This site poses a problem of mixed chemistry: nonpolar side chains lie along its helices with lysines and polar groups among them, so a binder has to cover the greasy surface without stranding its polar neighbours. The target is a ribonuclease H family protein from Eubacteriales, and the binder is a 65-residue helical miniprotein. All structures and binding effects described here are computed, not measured.

Target sequence: MYKVYTDGAYSPRKDVGGIGFIILNDKGSVVAEFNKSYTNTTNQRMEQMAVIQALKSITVPSEIEVYSDSAYVVETYNSGWKRNCNNDLWTTIDLLLKFHKSVKFIHVRGHNGDDLNERCDRNARAAVERSSYIKPNVFKL

Starting binder: QLTPEEALEVARNFLKQEPDMSIDEILKDHEDFFVKMFRKVYPKGTSDKTIKKKFKEFAKEFKKQ

The two are predicted to dock like this:
Amino acid sequence: MYKVYTDGAYSPRKDVGGIGFIILNDKGSVVAEFNKSYTNTTNQRMEQMAVIQALKSITVPSEIEVYSDSAYVVETYNSGWKRNCNNDLWTTIDLLLKFHKSVKFIHVRGHNGDDLNERCDRNARAAVERSSYIKPNVFKL
Amino acid sequence: QLTPEEALEVARNFLKQEPDMSIDEILKDHEDFFVKMFRKVYPKGTSDKTIKKKFKEFAKEFKKQ
């Protein structure tokens, strides 16, 4: 079982997006942490891409809980919100869900994951600012 | 879980979504994931060396497009 925190960020002024994720094992230890920047994107796409990158980093079919403050991502899976756009990313998430044993989306309010939610947010914003990047320690879980 | 066709679709989608990653970066950071996807496409008993070679060929061909 893994717990995954994801966050997406986008600066309209810079026209740069960023993602961050943190993965915990069943003992509560951080086993992966990552950020990356993207161009030609949107806030909504960055929320989706953060999930994609985190789920892909878990290479063994697993039980996963994804903690996200994105109503866009969480409600699409939990409440069946209509998928009017970004279906290239929805299709990718759907396939990653099929690859894993189970994936649950859990909505968190800002700061509800406290240290980890804030850390993930800082990592995503750091990628947008191009100020620091986290070299992945463990991508192959 | 995934069919061979679905595993290839995941690989194509990732490459499309990461246009700035070189093949070397992809192999360094994501090789195990792609090997597991590609293993579903090839016969049982296909060696990991062969699977990695097939992934490299797939990624190179994709980037020419």

At the start, the binder's L2 and first helix lie along the target helix bearing T92, L95, K98 and F99. Binder E18 reaches the target's strand residues K36 and Y38, while the second helix meets target K56 and the loop at T59. Each candidate is made from the best design so far, the baseline, and compared with it. Substitutions are always in the binder.

Our model suggests that E6->H hinders recognition of the target. The glutamate rests against target L95 and K98 and forms a salt bridge with the lysine, whereas the histidine variant cannot be placed reliably. Histidine is mostly uncharged at neutral pH, so the lost charge pairing is a likely cause. The baseline stays.

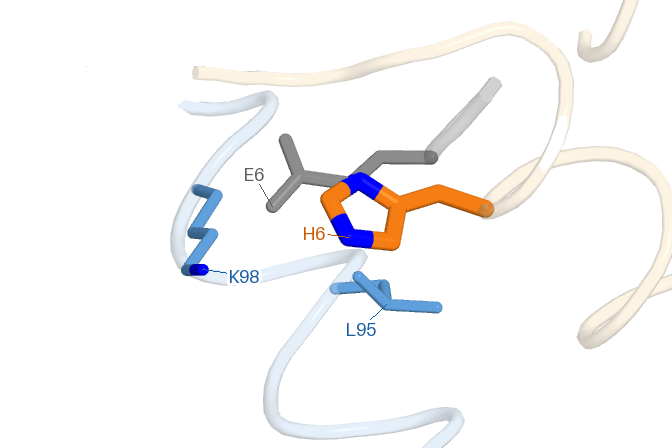
E6->H is shown beside target L95 and K98, with the old side chain gray, the new one orange and target residues blue. Dashes in these pictures mark polar contacts in a single prediction; a bond that most other predictions lack is treated as absent in the text.

With Q17->M and F33->I in place, the binder is predicted to outperform the baseline. Q17 touches target M49 and L89 and hydrogen-bonds to T92; methionine gives up that bond and settles against M49 and I52, nonpolar partners that suit its flexible thioether chain. I33 keeps none of the phenylalanine's contacts with target K56, T59 and L96. Binder F14 now reaches L96, and E18 loses its hydrogen bond to Y38. This comparison alone cannot divide the credit, and both substitutions enter the baseline.

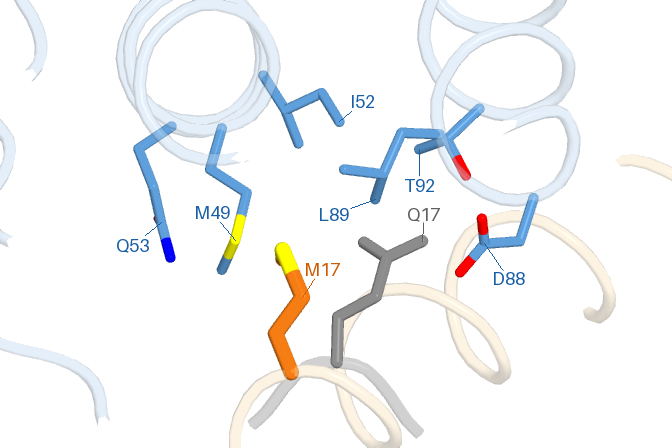
Q17->M is shown among target M49, I52, Q53, D88, L89 and T92.

For Q1->M, E6->R, F14->L and M17->S together, the model expects binding to fall sharply. No dependable binding mode emerges. Arginine puts a positive charge where E6 pairs with target K98, serine is probably too short to reach M49 and I52, and leucine replaces a ring that spans I52, K56, T92 and L96. Q1 only grazes K98. The blame cannot be assigned, and the candidate is dropped.

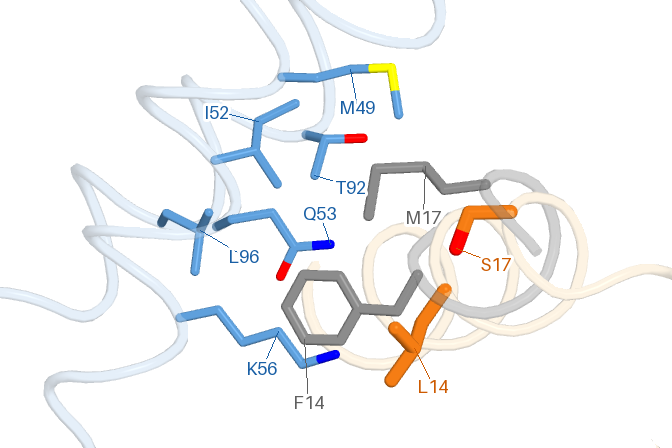
F14->L and M17->S are overlaid on the baseline pose near target M49, I52, Q53, K56, T92 and L96.

The model suggests that Q1->M with H30->N leaves recognition about the same. Position 1 brushes target K98 with either side chain. Asparagine leans on K56 and hydrogen-bonds to it, where the histidine makes only glancing contact, and binder E18 regains its bond to Y38. Exposed hydrogen bonds compete with water, which may be why these add so little. Neither substitution is kept.

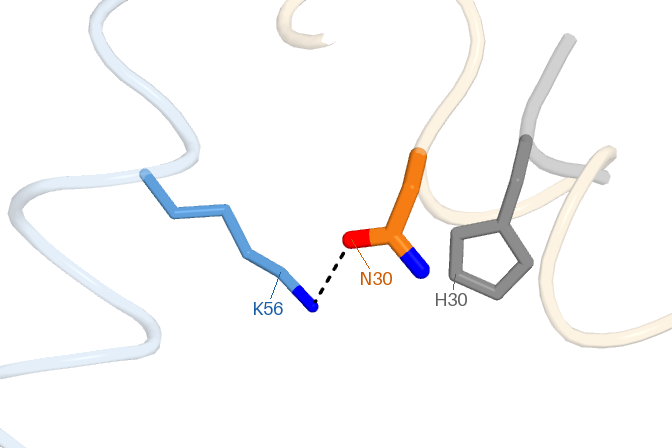
H30->N is shown next to target K56.

Carrying E6->L, N13->Y and M17->F, the binder is predicted to underperform the baseline by a wide margin. Its position on the target becomes uncertain. Leucine cannot form the salt bridge to target K98, tyrosine replaces the small amide that bonds to T92, and phenylalanine brings a rigid ring to M49 and I52. Lost polar pairing and crowding are both plausible, and the baseline stands.

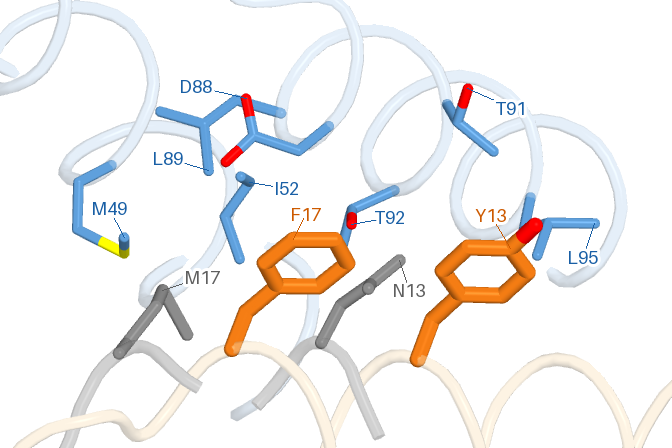
M17->F and N13->Y are shown with target M49, I52, D88, L89, T91, T92 and L95.

For I33->F, the model expects binding to hold roughly level. The restored ring meets target K56, where isoleucine has no lasting contact, and binder E18 bonds to Y38, but F14 loses L96. This candidate differs from the start only by M17, so it points to Q17->M as the source of the earlier gain. The baseline keeps I33.

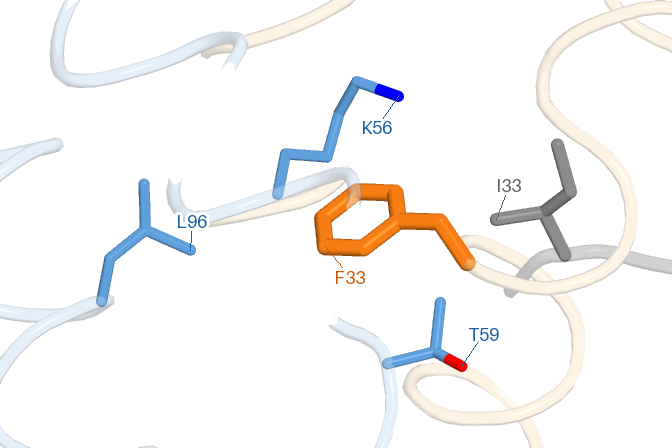
I33->F is shown near target K56, T59 and L96.

The model suggests that N13->T, M17->W, K36->N and M37->V together severely hinder recognition. The complex has no well-defined arrangement. Threonine may not reach target T92 as N13 does, tryptophan may be too bulky beside M49 and I52, and valine shortens a side chain that lies against T59 and F99. Binder K36 has only a faint contact with T59 to lose. No single cause is isolated, and none of these changes is retained.

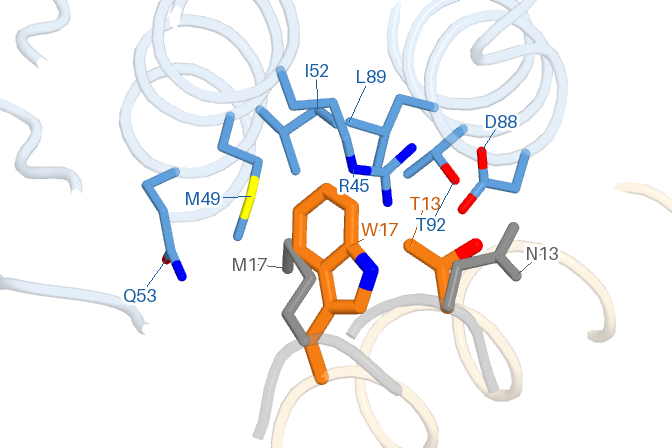
M17->W and N13->T are superimposed on the baseline pose with target R45, M49, I52, Q53, D88, L89 and T92.

With K36->S in place, the binder is predicted to outperform the baseline by a large margin. The lysine only skims target T59, while serine hydrogen-bonds to that residue's backbone and fits against T59 and F99. Elsewhere, binder D29 forms a salt bridge with the target's own K36, E18 bonds to Y38, and I33 reaches K56. A small hydroxyl side chain plausibly lets the second helix sit more snugly against the loop. S36 joins the baseline.

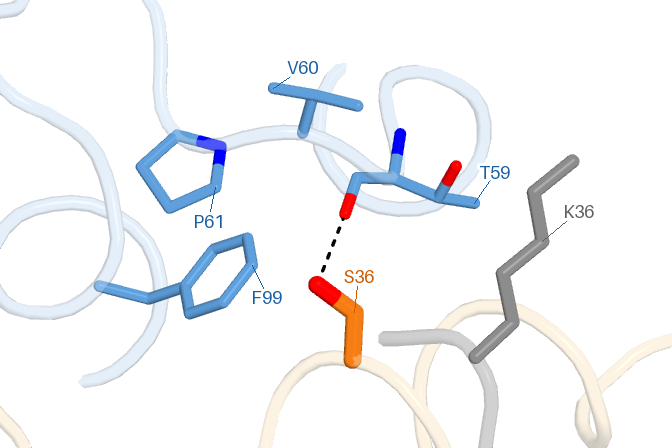
Binder K36->S is shown beside target T59, V60, P61 and F99.

For L2->N with V10->I, the model expects a steep fall in binding. L2 covers target L95, F99 and the side chain of K98, and V10 also touches L95; the variant finds no reliable seat. A polar amide is a poor cover for this largely nonpolar patch, although the extra carbon of isoleucine could also crowd it. The baseline is unchanged.

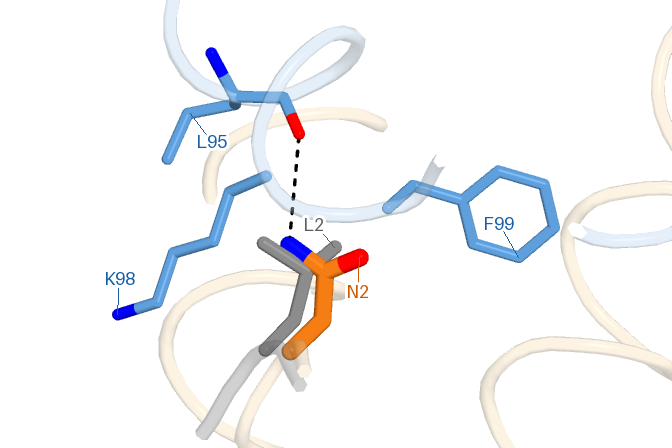
L2->N is shown against target L95, K98 and F99.

Our model suggests that F14->V, D29->E and K54->I together enhance recognition. Valine keeps the contact with target K56 but gives up T92 and L96, E29 preserves the salt bridge to target K36, and position 54 stays off the interface. The binder shifts: V10 reaches L96, M17 trades I52 for Y38 and Q53, and the hydrogen bonds from E18 to Y38 and H30 to K56 disappear. Removing the ring may permit this reseating, but its effect is not isolated. All three are carried forward.

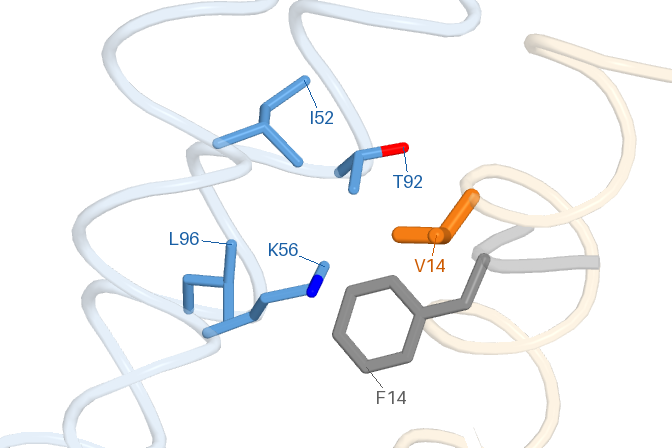
F14->V is shown among target I52, K56, T92 and L96.

With L15->V, the binder is predicted to fall far short of the baseline. Neither side chain makes steady contact with the target. Binder V10 loses L96, M17 and E18 leave Y38, and new contacts join M17 to I52, E18 to Q53 and H30 to K56. These exchanges do not explain so large a loss. Valine is shorter and less comfortable in a helix, so it may disturb the binder's own fold. L15 stays.

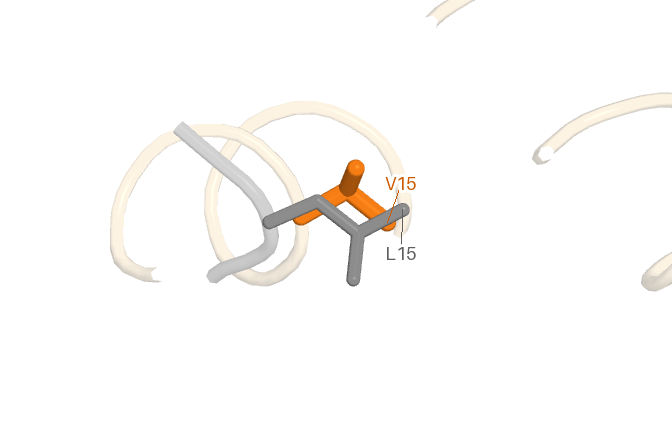
L15->V is shown with no target residue close enough to draw.

For P4->L, E9->I, I33->F and F55->I together, the model expects binding to rise. I9 offers target L95 a nonpolar neighbour in place of glutamate, and F33 extends beyond K56 to L96 and F99. Positions 4 and 55 remain away from the target. Binder N13 gains a hydrogen bond to the D88 backbone and E29 one to Q53, while M17 regains I52 and leaves Y38; V10 loses L96 and F34 loses K56. Better nonpolar coverage may help, but I33->F alone was neutral earlier, so the credit stays with the set, which becomes the baseline.

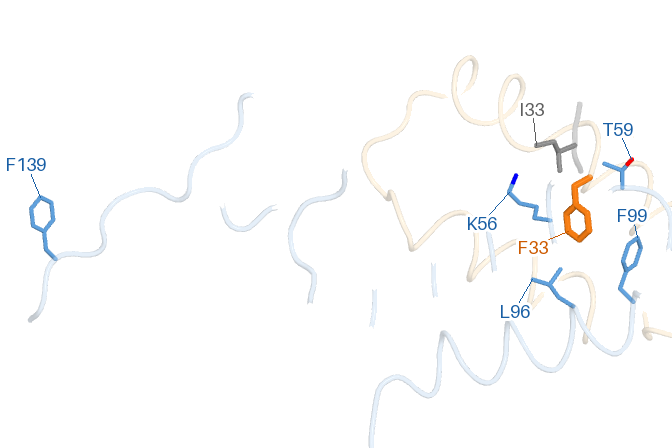
I33->F is shown with target K56, T59, L96, F99 and F139.

The model suggests that Q1->S, L2->S and E18->L together strongly hinder recognition. No trustworthy placement results. Q1 is peripheral, but serine at position 2 would leave target L95, K98 and F99 less covered, and leucine cannot keep the salt bridge from E18 to target K36. This echoes the earlier polar replacement of L2, again without isolating it. The candidate is set aside.

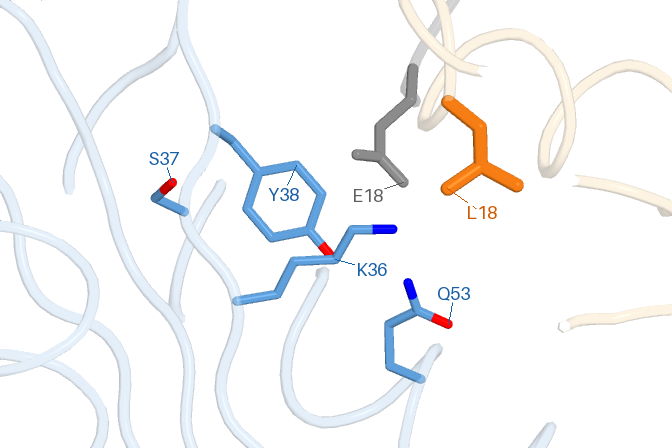
E18->L is overlaid on the baseline pose beside target K36, S37, Y38 and Q53.

With K40->R in place, the binder is predicted to roughly match the baseline. Both long, positively charged side chains rest on target P61, and the guanidinium group finds no new partner. The baseline retains K40.

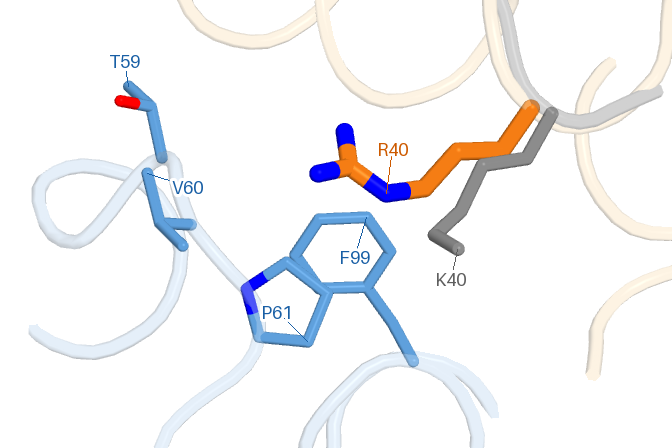
K40->R is shown near target T59, V60, P61 and F99.

For E18->K, the model expects binding to stay about level. Lysine loses the salt bridge to target K36, but still lies along K36 and Y38 and adds a hydrogen bond to the S37 backbone. Either the new bond compensates or the charge pair contributes little; a long chain with a polar tip seems to serve with either charge. E18 remains.

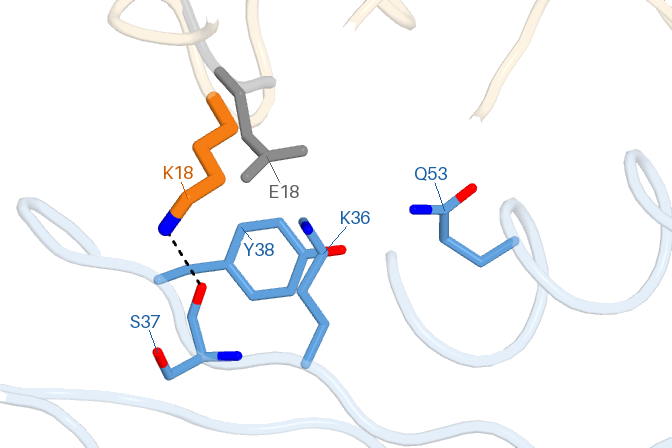
E18->K is shown beside target K36, S37, Y38 and Q53.

Our model suggests that L2->Y, N13->Q, V14->Y and M17->R together greatly weaken recognition. The binding geometry is left unresolved, and every replacement is larger. Tyrosines must fit where L2 meets target L95, K98 and F99 and where V14 meets K56. Glutamine may overshoot the bonds N13 makes to D88 and T92, and arginine brings charge to the contact with M49, I52, Q53 and L89. Crowding is a reasonable guess, and the baseline stands.

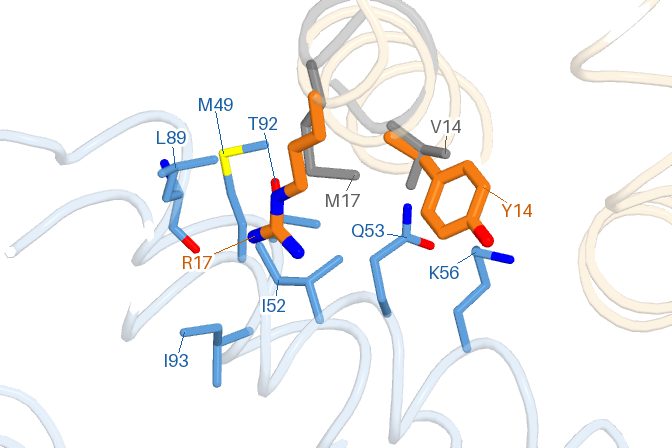
M17->R and V14->Y are superimposed on the baseline pose with target M49, I52, Q53, K56, L89, T92 and I93.

With E29->W, H30->D, D32->T and F33->Q, the binder is predicted to underperform the baseline badly. It cannot be positioned with any certainty. Tryptophan cannot reproduce the salt bridge and hydrogen bond from E29 to target K36 and Q53, and glutamine puts a polar group where F33 covers L96 and F99. Aspartate replaces a histidine already bonded to K56, while D32 scarcely reaches T59. The effects cannot be separated, and nothing is kept.

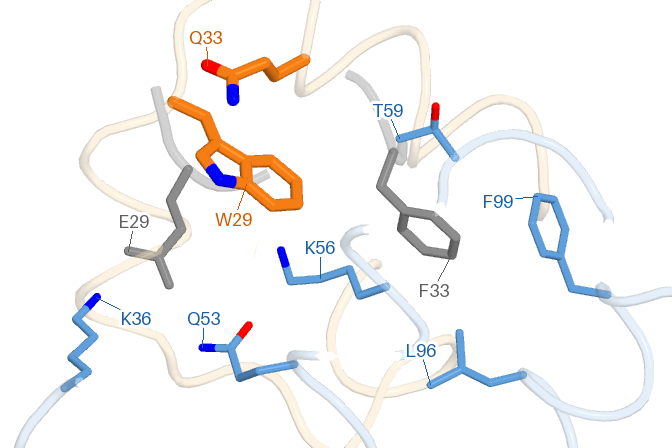
F33->Q and E29->W are overlaid on the baseline pose near target K36, Q53, K56, T59, L96 and F99.

The best design overall differs from the start by P4->L, E9->I, F14->V, Q17->M, D29->E, K36->S, K54->I and F55->I. It is predicted to bind far better than the starting design, with a confidently modelled interface.

Its sequence: QLTLEEALIVARNVLKMEPDMSIDEILKEHEDFFVSMFRKVYPKGTSDKTIKKIIKEFAKEFKKQ

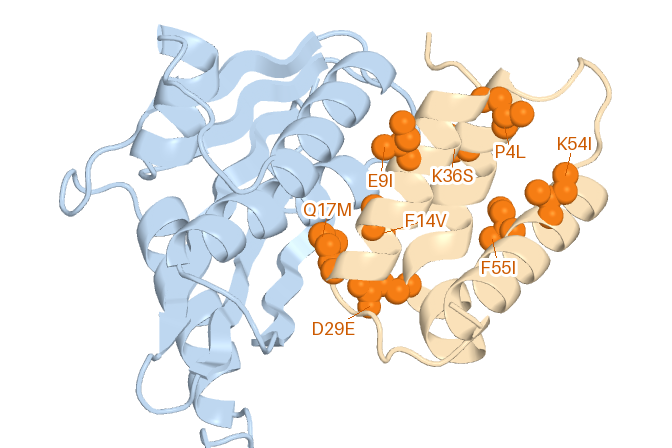
The whole final complex is shown with the target pale blue, the binder pale orange and side chains that differ from the start as orange spheres.

For this target, the predictions favor nonpolar coverage of the helices, edged with polar contacts of the right reach. Binder L2, I9, V10 and F33 cover the patch formed by target L95, L96 and F99, and the flexible M17 fits against M49, I52 and L89. The clearest support from single substitutions is for serine at binder position 36, bonded to the T59 backbone, glutamate at 6, paired with K98, and leucine at 15, which probably supports the fold. The favored design also has N13 bonding to target D88 and T92, E29 to K36 and Q53, and H30 to K56, with a compact V14 alongside.

There appears to be latitude at binder positions 1, 18, 30 and 40, and position 33 accepts isoleucine in some backgrounds. The predictions argue against histidine at 6 and valine at 15. Less certainly, since these come only from combined substitutions, they discourage polar or aromatic residues at 2, replacing N13, tiny, aromatic or charged residues at 17, and giving up E29 and F33 together.